User: A phenylalanine on a helix, next to a strand, marks the site where this nanobody is modelled on the CRISPR-associated endoribonuclease Cas2 of Thermovibrio ammonificans.

Target: MMYLITYDISNDKTRTKVADILEKFGKRVQFSCFEVECTEKELSELFKRIDKLINKQTDHVIAYPLTKNSLKGETAICGKREEKTPPM

Starting binder: QVQLQESGGGLVQAGGSLRLSCTTSGLTSDINTMSWFRQAPGEEREFVGAINALIGSTDYADSVKGRFTISRDNAKNTFYLQMNSLKTEDTAVYYCAAAEGLVLGRGAEPDYWGQGTQVTVSS

Folding the sequences together gives this model.
Amino acid sequence: MMYLITYDISNDKTRTKVADILEKFGKRVQFSCFEVECTEKELSELFKRIDKLINKQTDHVIAYPLTKNSLKGETAICGKREEKTPPM
Amino acid sequence: QVQLQESGGGLVQAGGSLRLSCTTSGLTSDINTMSWFRQAPGEEREFVGAINALIGSTDYADSVKGRFTISRDNAKNTFYLQMNSLKTEDTAVYYCAAAEGLVLGRGAEPDYWGQGTQVTVSS
Repeated sequence: MMYLITYDISNDKTRTKVADILEKFGKRVQFSCFEVECTEKELSELFKRIDKLINKQTDHVIAYPLTKNSLKGETAICGKREEKTPPM
Repeated sequence: QVQLQESGGGLVQAGGSLRLSCTTSGLTSDINTMSWFRQAPGEEREFVGAINALIGSTDYADSVKGRFTISRDNAKNTFYLQMNSLKTEDTAVYYCAAAEGLVLGRGAEPDYWGQGTQVTVSS
């Protein structure tokens, strides 16, 4: 399954760690946005790692499952939260 | 077409318990992240708690931790808020909310909201 993963993380060190993890699993498509092809089980393990790193009161990470139609015509919604998350 | 419907609100004495339900429709069949918020008269809406079923985790506001429990029934597309040891300051309209995608953390504003259910805790 292809996922679009976006994040808004306040702490610079935490944001870098999350980006480093995501770069090993997928392709960065914007500053805070990655395309990741993985199974649901692999996504769960990835999210467990990220969950331990973030501050849940200020941060968020979202994975959007993408279909073939989403990848072809509707293109990523990475910027959905840009007003709250400056590109890094 | 997305609908969230709360139920189970009402009047209860302090120290009592209520269970709220949130029934969902029009989302994907696997709703993995659900949250509860509440709003007292004249106050801003505040986070109560959330469940992320993908990783099996819950998150609660400090004011309700240990008293409230969020759970889900995958077969019914229903999420619950079990509220125990209720206090008068828990009086509020309670909303269930959902976001598109699989969400970690509180920083994202929910995309969908229910209409709310009143909970009133009398002394």

How do they meet?

Advisor: All structures and binding effects here are computed, not measured. Numbering runs sequentially along each chain, without an antibody scheme. The phenylalanine is target F47, contacted by binder I55 in CDR2 and by L102 and L104 in CDR3. The CDR3 backbone also hydrogen-bonds to the target strand at V61 and A63 and to the preceding loop. Each trial is compared with the reference, the best design so far.

User: Binder L54 touches target E40, L43 and S44, while binder L104 lies against target F47, I50, D51 and V61. Does L54V+L104R leave binding unchanged?

Advisor: No, predicted binding drops sharply, and no reliable pose emerges. Arginine probably suits that largely nonpolar patch poorly, but the two substitutions cannot be judged separately.

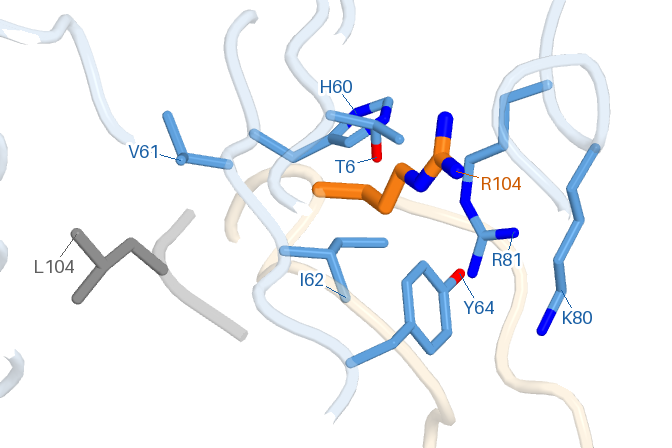
L104R laid onto the earlier pose, with the old side chain gray, the new orange, and target residues including H60, V61 and I62 blue. Each close-up shows one of several predicted models, with close polar atoms joined by dashes; the discussion ignores those that don't recur across predictions.

User: Binder L102 rests on target L43 and F47. Does L102Y bind more tightly or more loosely?

Advisor: More tightly, by prediction, and it becomes the reference. Tyrosine keeps the contact with target L43 and the backbone bond to A63, and adds a hydrogen bond to E40. A ring with a polar tip seems to suit this border between nonpolar and acidic surface.

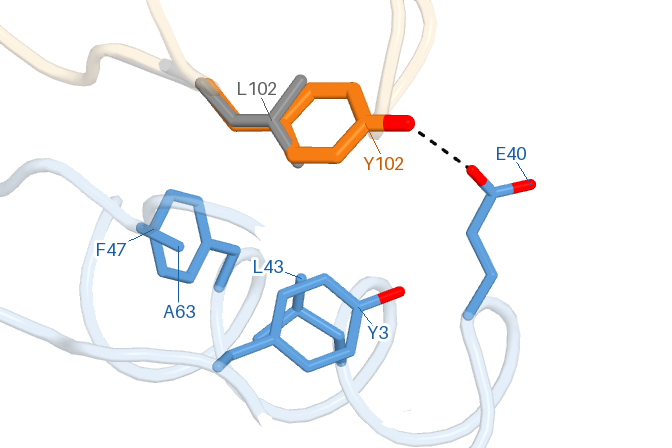
L102Y with target E40, L43, F47 and A63.

User: Binder N32 has no steady contact, and G101 only grazes target residues I62 to P65. Will N32K+G101A engage the target more strongly?

Advisor: Yes, more strongly in the model, and both carry forward. K32 meets target P65, and A101 meets target Y64, although binder G107 and A108 lose backbone hydrogen bonds. Either new contact could account for the gain.

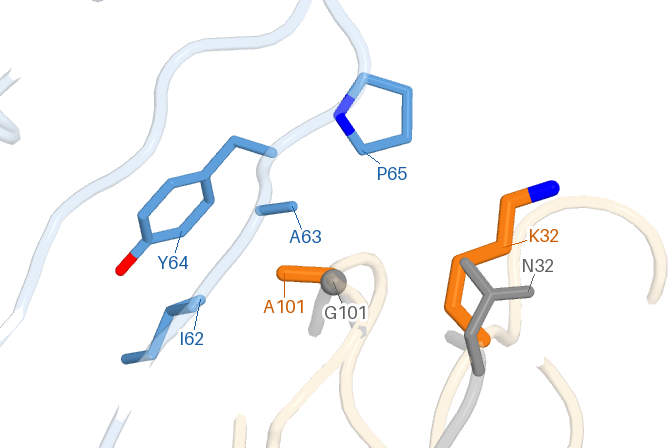
N32K+G101A with target I62, A63, Y64 and P65.

User: Binder A108 now sits against target I62. Does A108N reduce the binder's hold?

Advisor: No, the predicted hold is about the same, so the reference stays. Asparagine also touches target I62, and its amide apparently adds nothing useful.

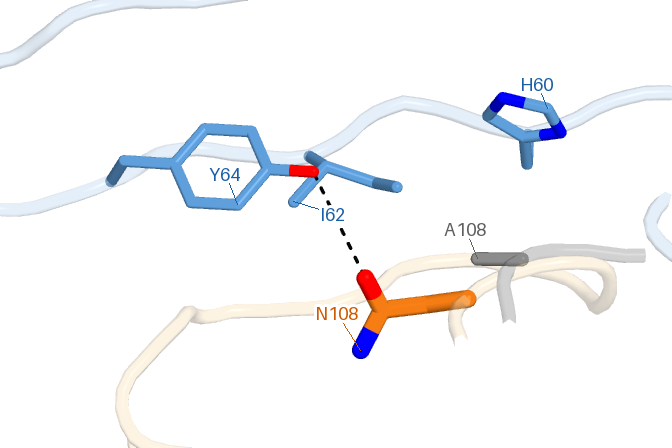
A108N with target H60, I62 and Y64.

User: Does A108G, removing the methyl group beside target I62, leave binding unchanged?

Advisor: Yes, computed binding is essentially unchanged, and alanine stays. Glycine hardly reaches target I62, and binder R106 loses its backbone bonds to target K56, D59 and H60. None of these contacts appears decisive here.

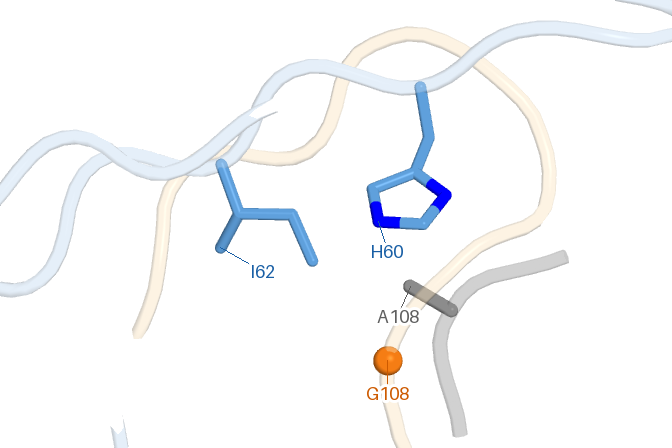
A108G with target H60 and I62.

User: Binder A101 contacts target Y64, and binder G107 brushes target H60. Is A101G+G107N tighter or looser?

Advisor: Looser, by prediction, so neither is kept. G101 only skims the strand, N107 finds no steady partner, and binder A108 leaves target I62. Losing the methyl at 101 or glycine's flexibility at 107 could each be responsible.

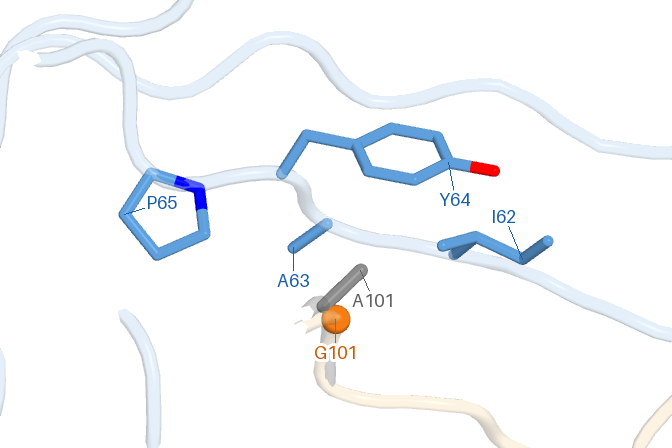
A101G with target I62, A63, Y64 and P65.

User: Binder Y102 hydrogen-bonds to target E40 and touches L43, F47 and A63. Will Y102L engage the target more strongly?

Advisor: No, less strongly in the model, so tyrosine stays. Leucine still meets target L43 and F47 but cannot hydrogen-bond to E40. Binder K32 forms a salt bridge with that glutamate instead, apparently without making up the loss.

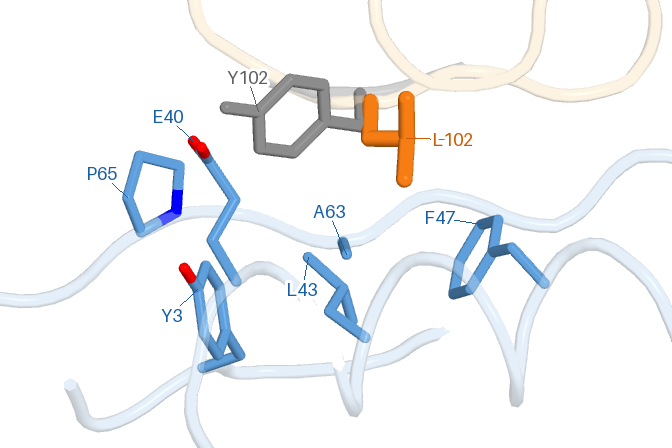
Y102L with target E40, L43, F47 and A63.

User: Does A101Y, enlarging the binder residue against target Y64, reduce the hold?

Advisor: No, the expected hold is much the same, and alanine stays. Tyrosine reaches target I62 as well as Y64, so there seems to be room for a ring but little reward.

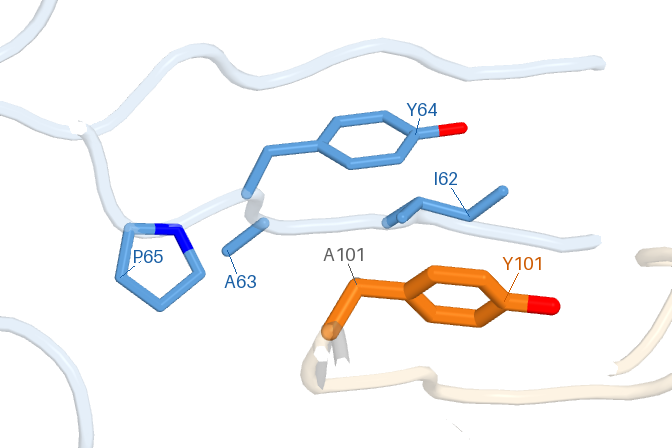
A101Y with target I62, A63, Y64 and P65.

User: Binder A53 makes no steady target contact. Does A53L leave binding unchanged?

Advisor: No, predicted binding goes up, making this the reference. Leucine has no steady contact either, but binder S57 gains hydrogen bonds to target D51 and K56. The effect may be indirect, through the shape of CDR2.

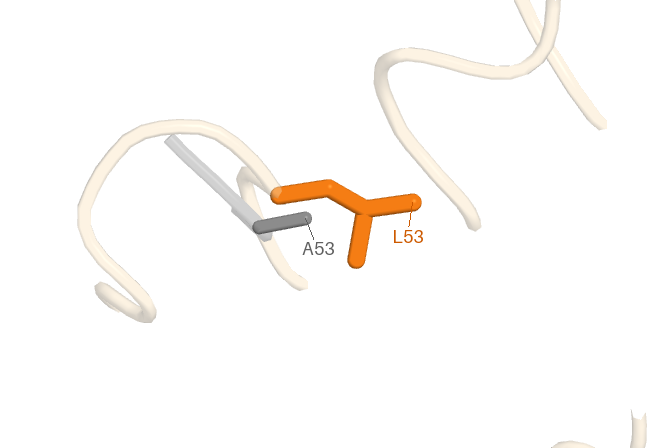
A53L, with no target residue close enough to draw.

User: Binder L104 nestles against target F47, I50 and D51. Does L104D bind more tightly or more loosely?

Advisor: Far more loosely, by prediction, with no dependable pose, so leucine stays. Aspartate would put a negative charge against nonpolar side chains and near target D51. Together with the earlier arginine variant, this suggests that neither charge is welcome.

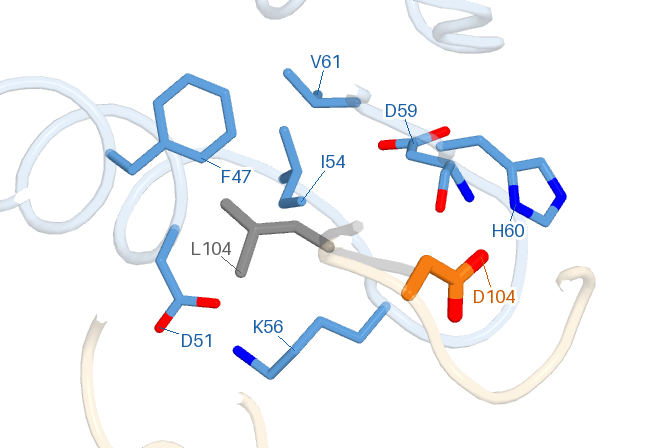
L104D with target F47, D51, I54 and V61.

User: Will Y102E, replacing the binder ring that meets target E40, L43 and F47, engage the target more strongly?

Advisor: No, far less strongly in the model, and it is dropped. The binder cannot be placed with confidence. Glutamate likely gives up the ring's packing while repelling target E40.

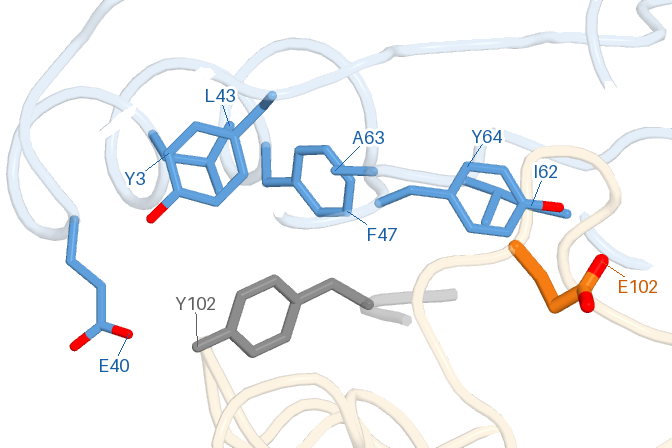
Y102E laid onto the earlier pose, with target E40, L43 and F47.

User: Binder G105 lightly touches target K56, D59 and H60. Does G105R reduce the hold?

Advisor: Yes, the predicted hold is greatly reduced, so glycine stays. Arginine forms a salt bridge with target D51 and lies along I54, K56, D59 and H60, yet binder S57 loses both hydrogen bonds and binder D59 leaves target K56. The large side chain may displace CDR2 or strain a turn that needs glycine.

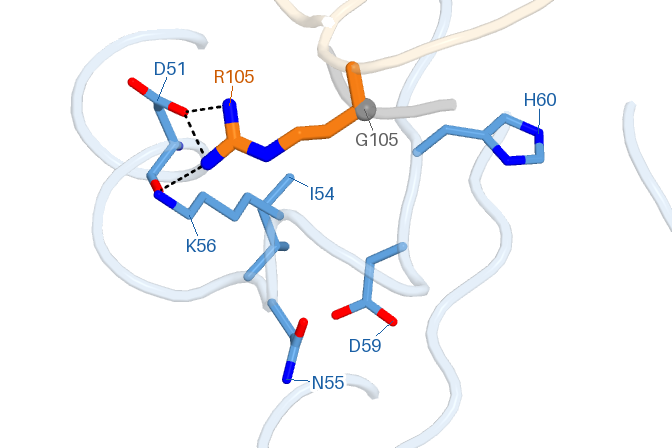
G105R with target D51, I54, K56, D59 and H60.

User: With A53L in place, binder Y102 still bonds to target E40 and touches L43 and F47. Is Y102L now tighter or looser?

Advisor: Much looser, by prediction, and tyrosine again stays. Leucine keeps the nonpolar contacts and binder K32 again pairs with target E40, while binder L54 leaves target F47 and binder R106 loses backbone bonds. Tyrosine may help seat both loops, besides supplying its own hydrogen bond.

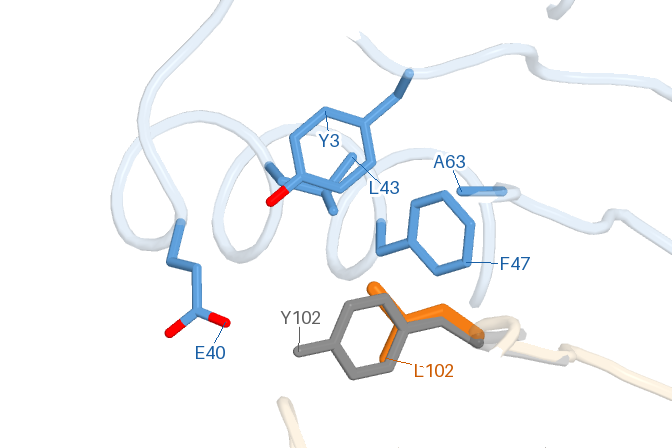
Y102L with target Y3, E40, L43 and F47.

User: Binder T58 just grazes target K56. Does T58L leave binding unchanged?

Advisor: Yes, computed binding is about the same, and the reference stands. Leucine makes no steady contact, so this side chain probably lies outside the working interface.

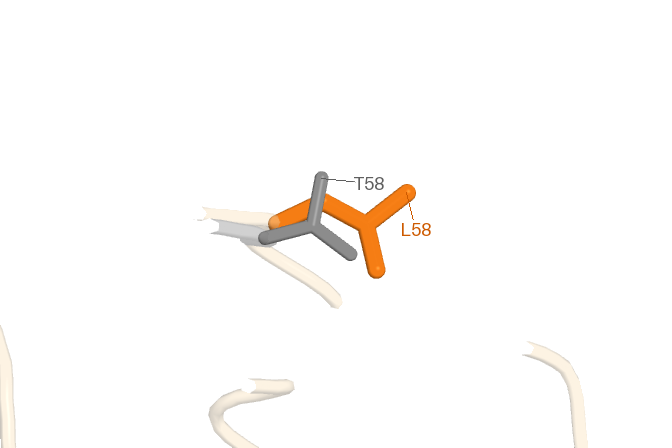
T58L, with no target residue close enough to draw.

User: Binder R106 touches target Q57, and its backbone bonds to target K56, D59 and H60. Will R106P engage the target more strongly?

Advisor: No, less strongly in the model, so arginine stays. Proline only brushes those residues, and binder S57 loses its bond to target D51. Proline lacks a backbone NH and restricts the loop, which probably spoils the fit.

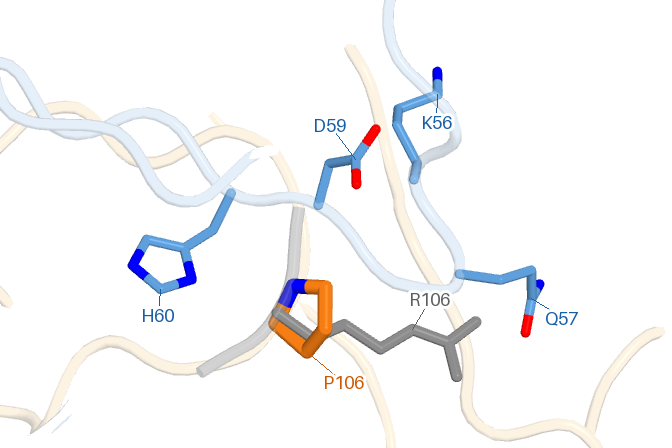
R106P with target K56, Q57, D59 and H60.

User: Binder L54 lies on target E40, L43, S44 and F47. Does L54Q reduce the hold?

Advisor: Yes, the expected hold falls steeply, and leucine stays. Glutamine hydrogen-bonds to the backbone of target E40 and still touches L43 and S44, but loses F47. A polar bond seems a poor trade for nonpolar cover on this helix.

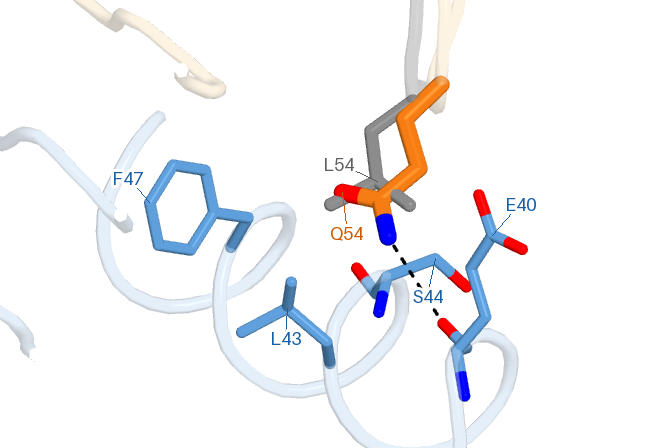
L54Q with target E40, L43, S44 and F47.

User: Binder Y102 bonds to target E40, and binder R106 to target K56, D59 and H60. Does Y102I+R106I bind more tightly or more loosely?

Advisor: Far more loosely, by prediction, so neither is kept. I102 touches target L43, F47, A63 and P65 without bonding to E40, and I106 retains only the backbone bond to target H60. The leucine trials suggest that losing tyrosine could be enough, so the share of R106I is unknown.

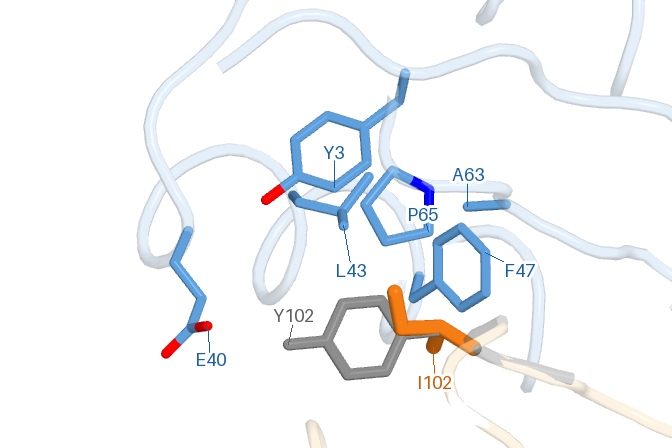
Y102I with target E40, L43, F47, A63 and P65.

User: Binder I55 spans target S44, F47, K48 and D51. Does I55S leave binding unchanged?

Advisor: No, predicted binding goes down, and isoleucine stays. Serine scarcely reaches target S44, and binder S57 loses its bonds to target D51 and K56. Serine is probably too small and polar to cover the helix.

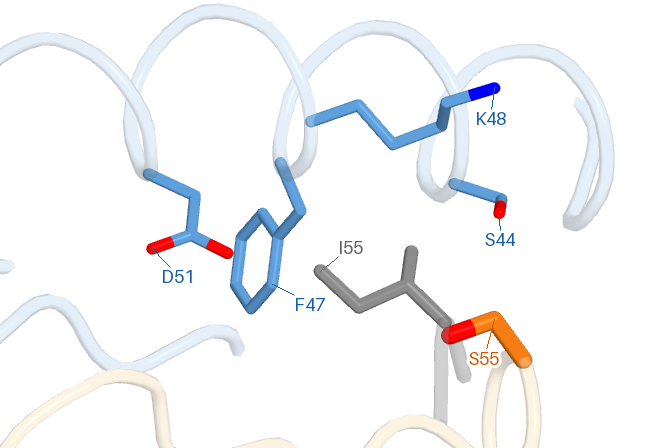
I55S with target S44, F47, K48 and D51.

User: Which design comes out best?

Advisor: The one carrying N32K+A53L+G101A+L102Y. It is predicted to bind far better than the start, with a confidently modelled interface.

Final binder: QVQLQESGGGLVQAGGSLRLSCTTSGLTSDIKTMSWFRQAPGEEREFVGAINLLIGSTDYADSVKGRFTISRDNAKNTFYLQMNSLKTEDTAVYYCAAAEAYVLGRGAEPDYWGQGTQVTVSS

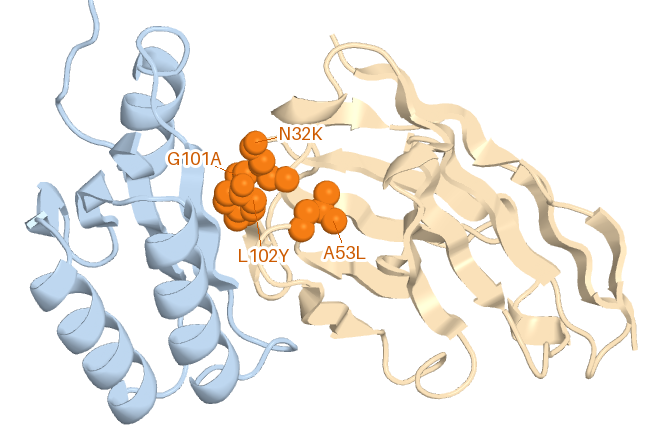
The whole final complex, with the target pale blue, the binder pale orange and the side chains that differ from the start as orange spheres.

User: What does this target want from a binder?

Advisor: The predictions favor sizeable nonpolar side chains around target F47, supplied by binder L54, I55 and L104. At binder position 102 they favor tyrosine, which covers target L43 and F47 while hydrogen-bonding to E40. The backbones of binder Y102 and L104 pair with target A63 and V61, and binder V103, never varied, rests on target I62.

Around that core, they favor keeping binder G105 and R106 beside the target loop, and leucine at binder position 53, which may help S57 reach target D51 and K56. Binder K32 and A101 are favored as a pair. Tyrosine at 101 and the substitutions tried at binder positions 58 and 108 make little difference.

The predictions argue against aspartate at binder position 104 and probably any charge there, glutamate or an aliphatic residue at 102, polar replacements at 54 and 55, arginine at 105 and proline at 106. They also favor judging the interface as a whole, since a new salt bridge or hydrogen bond can come with weaker predicted binding when existing contacts give way.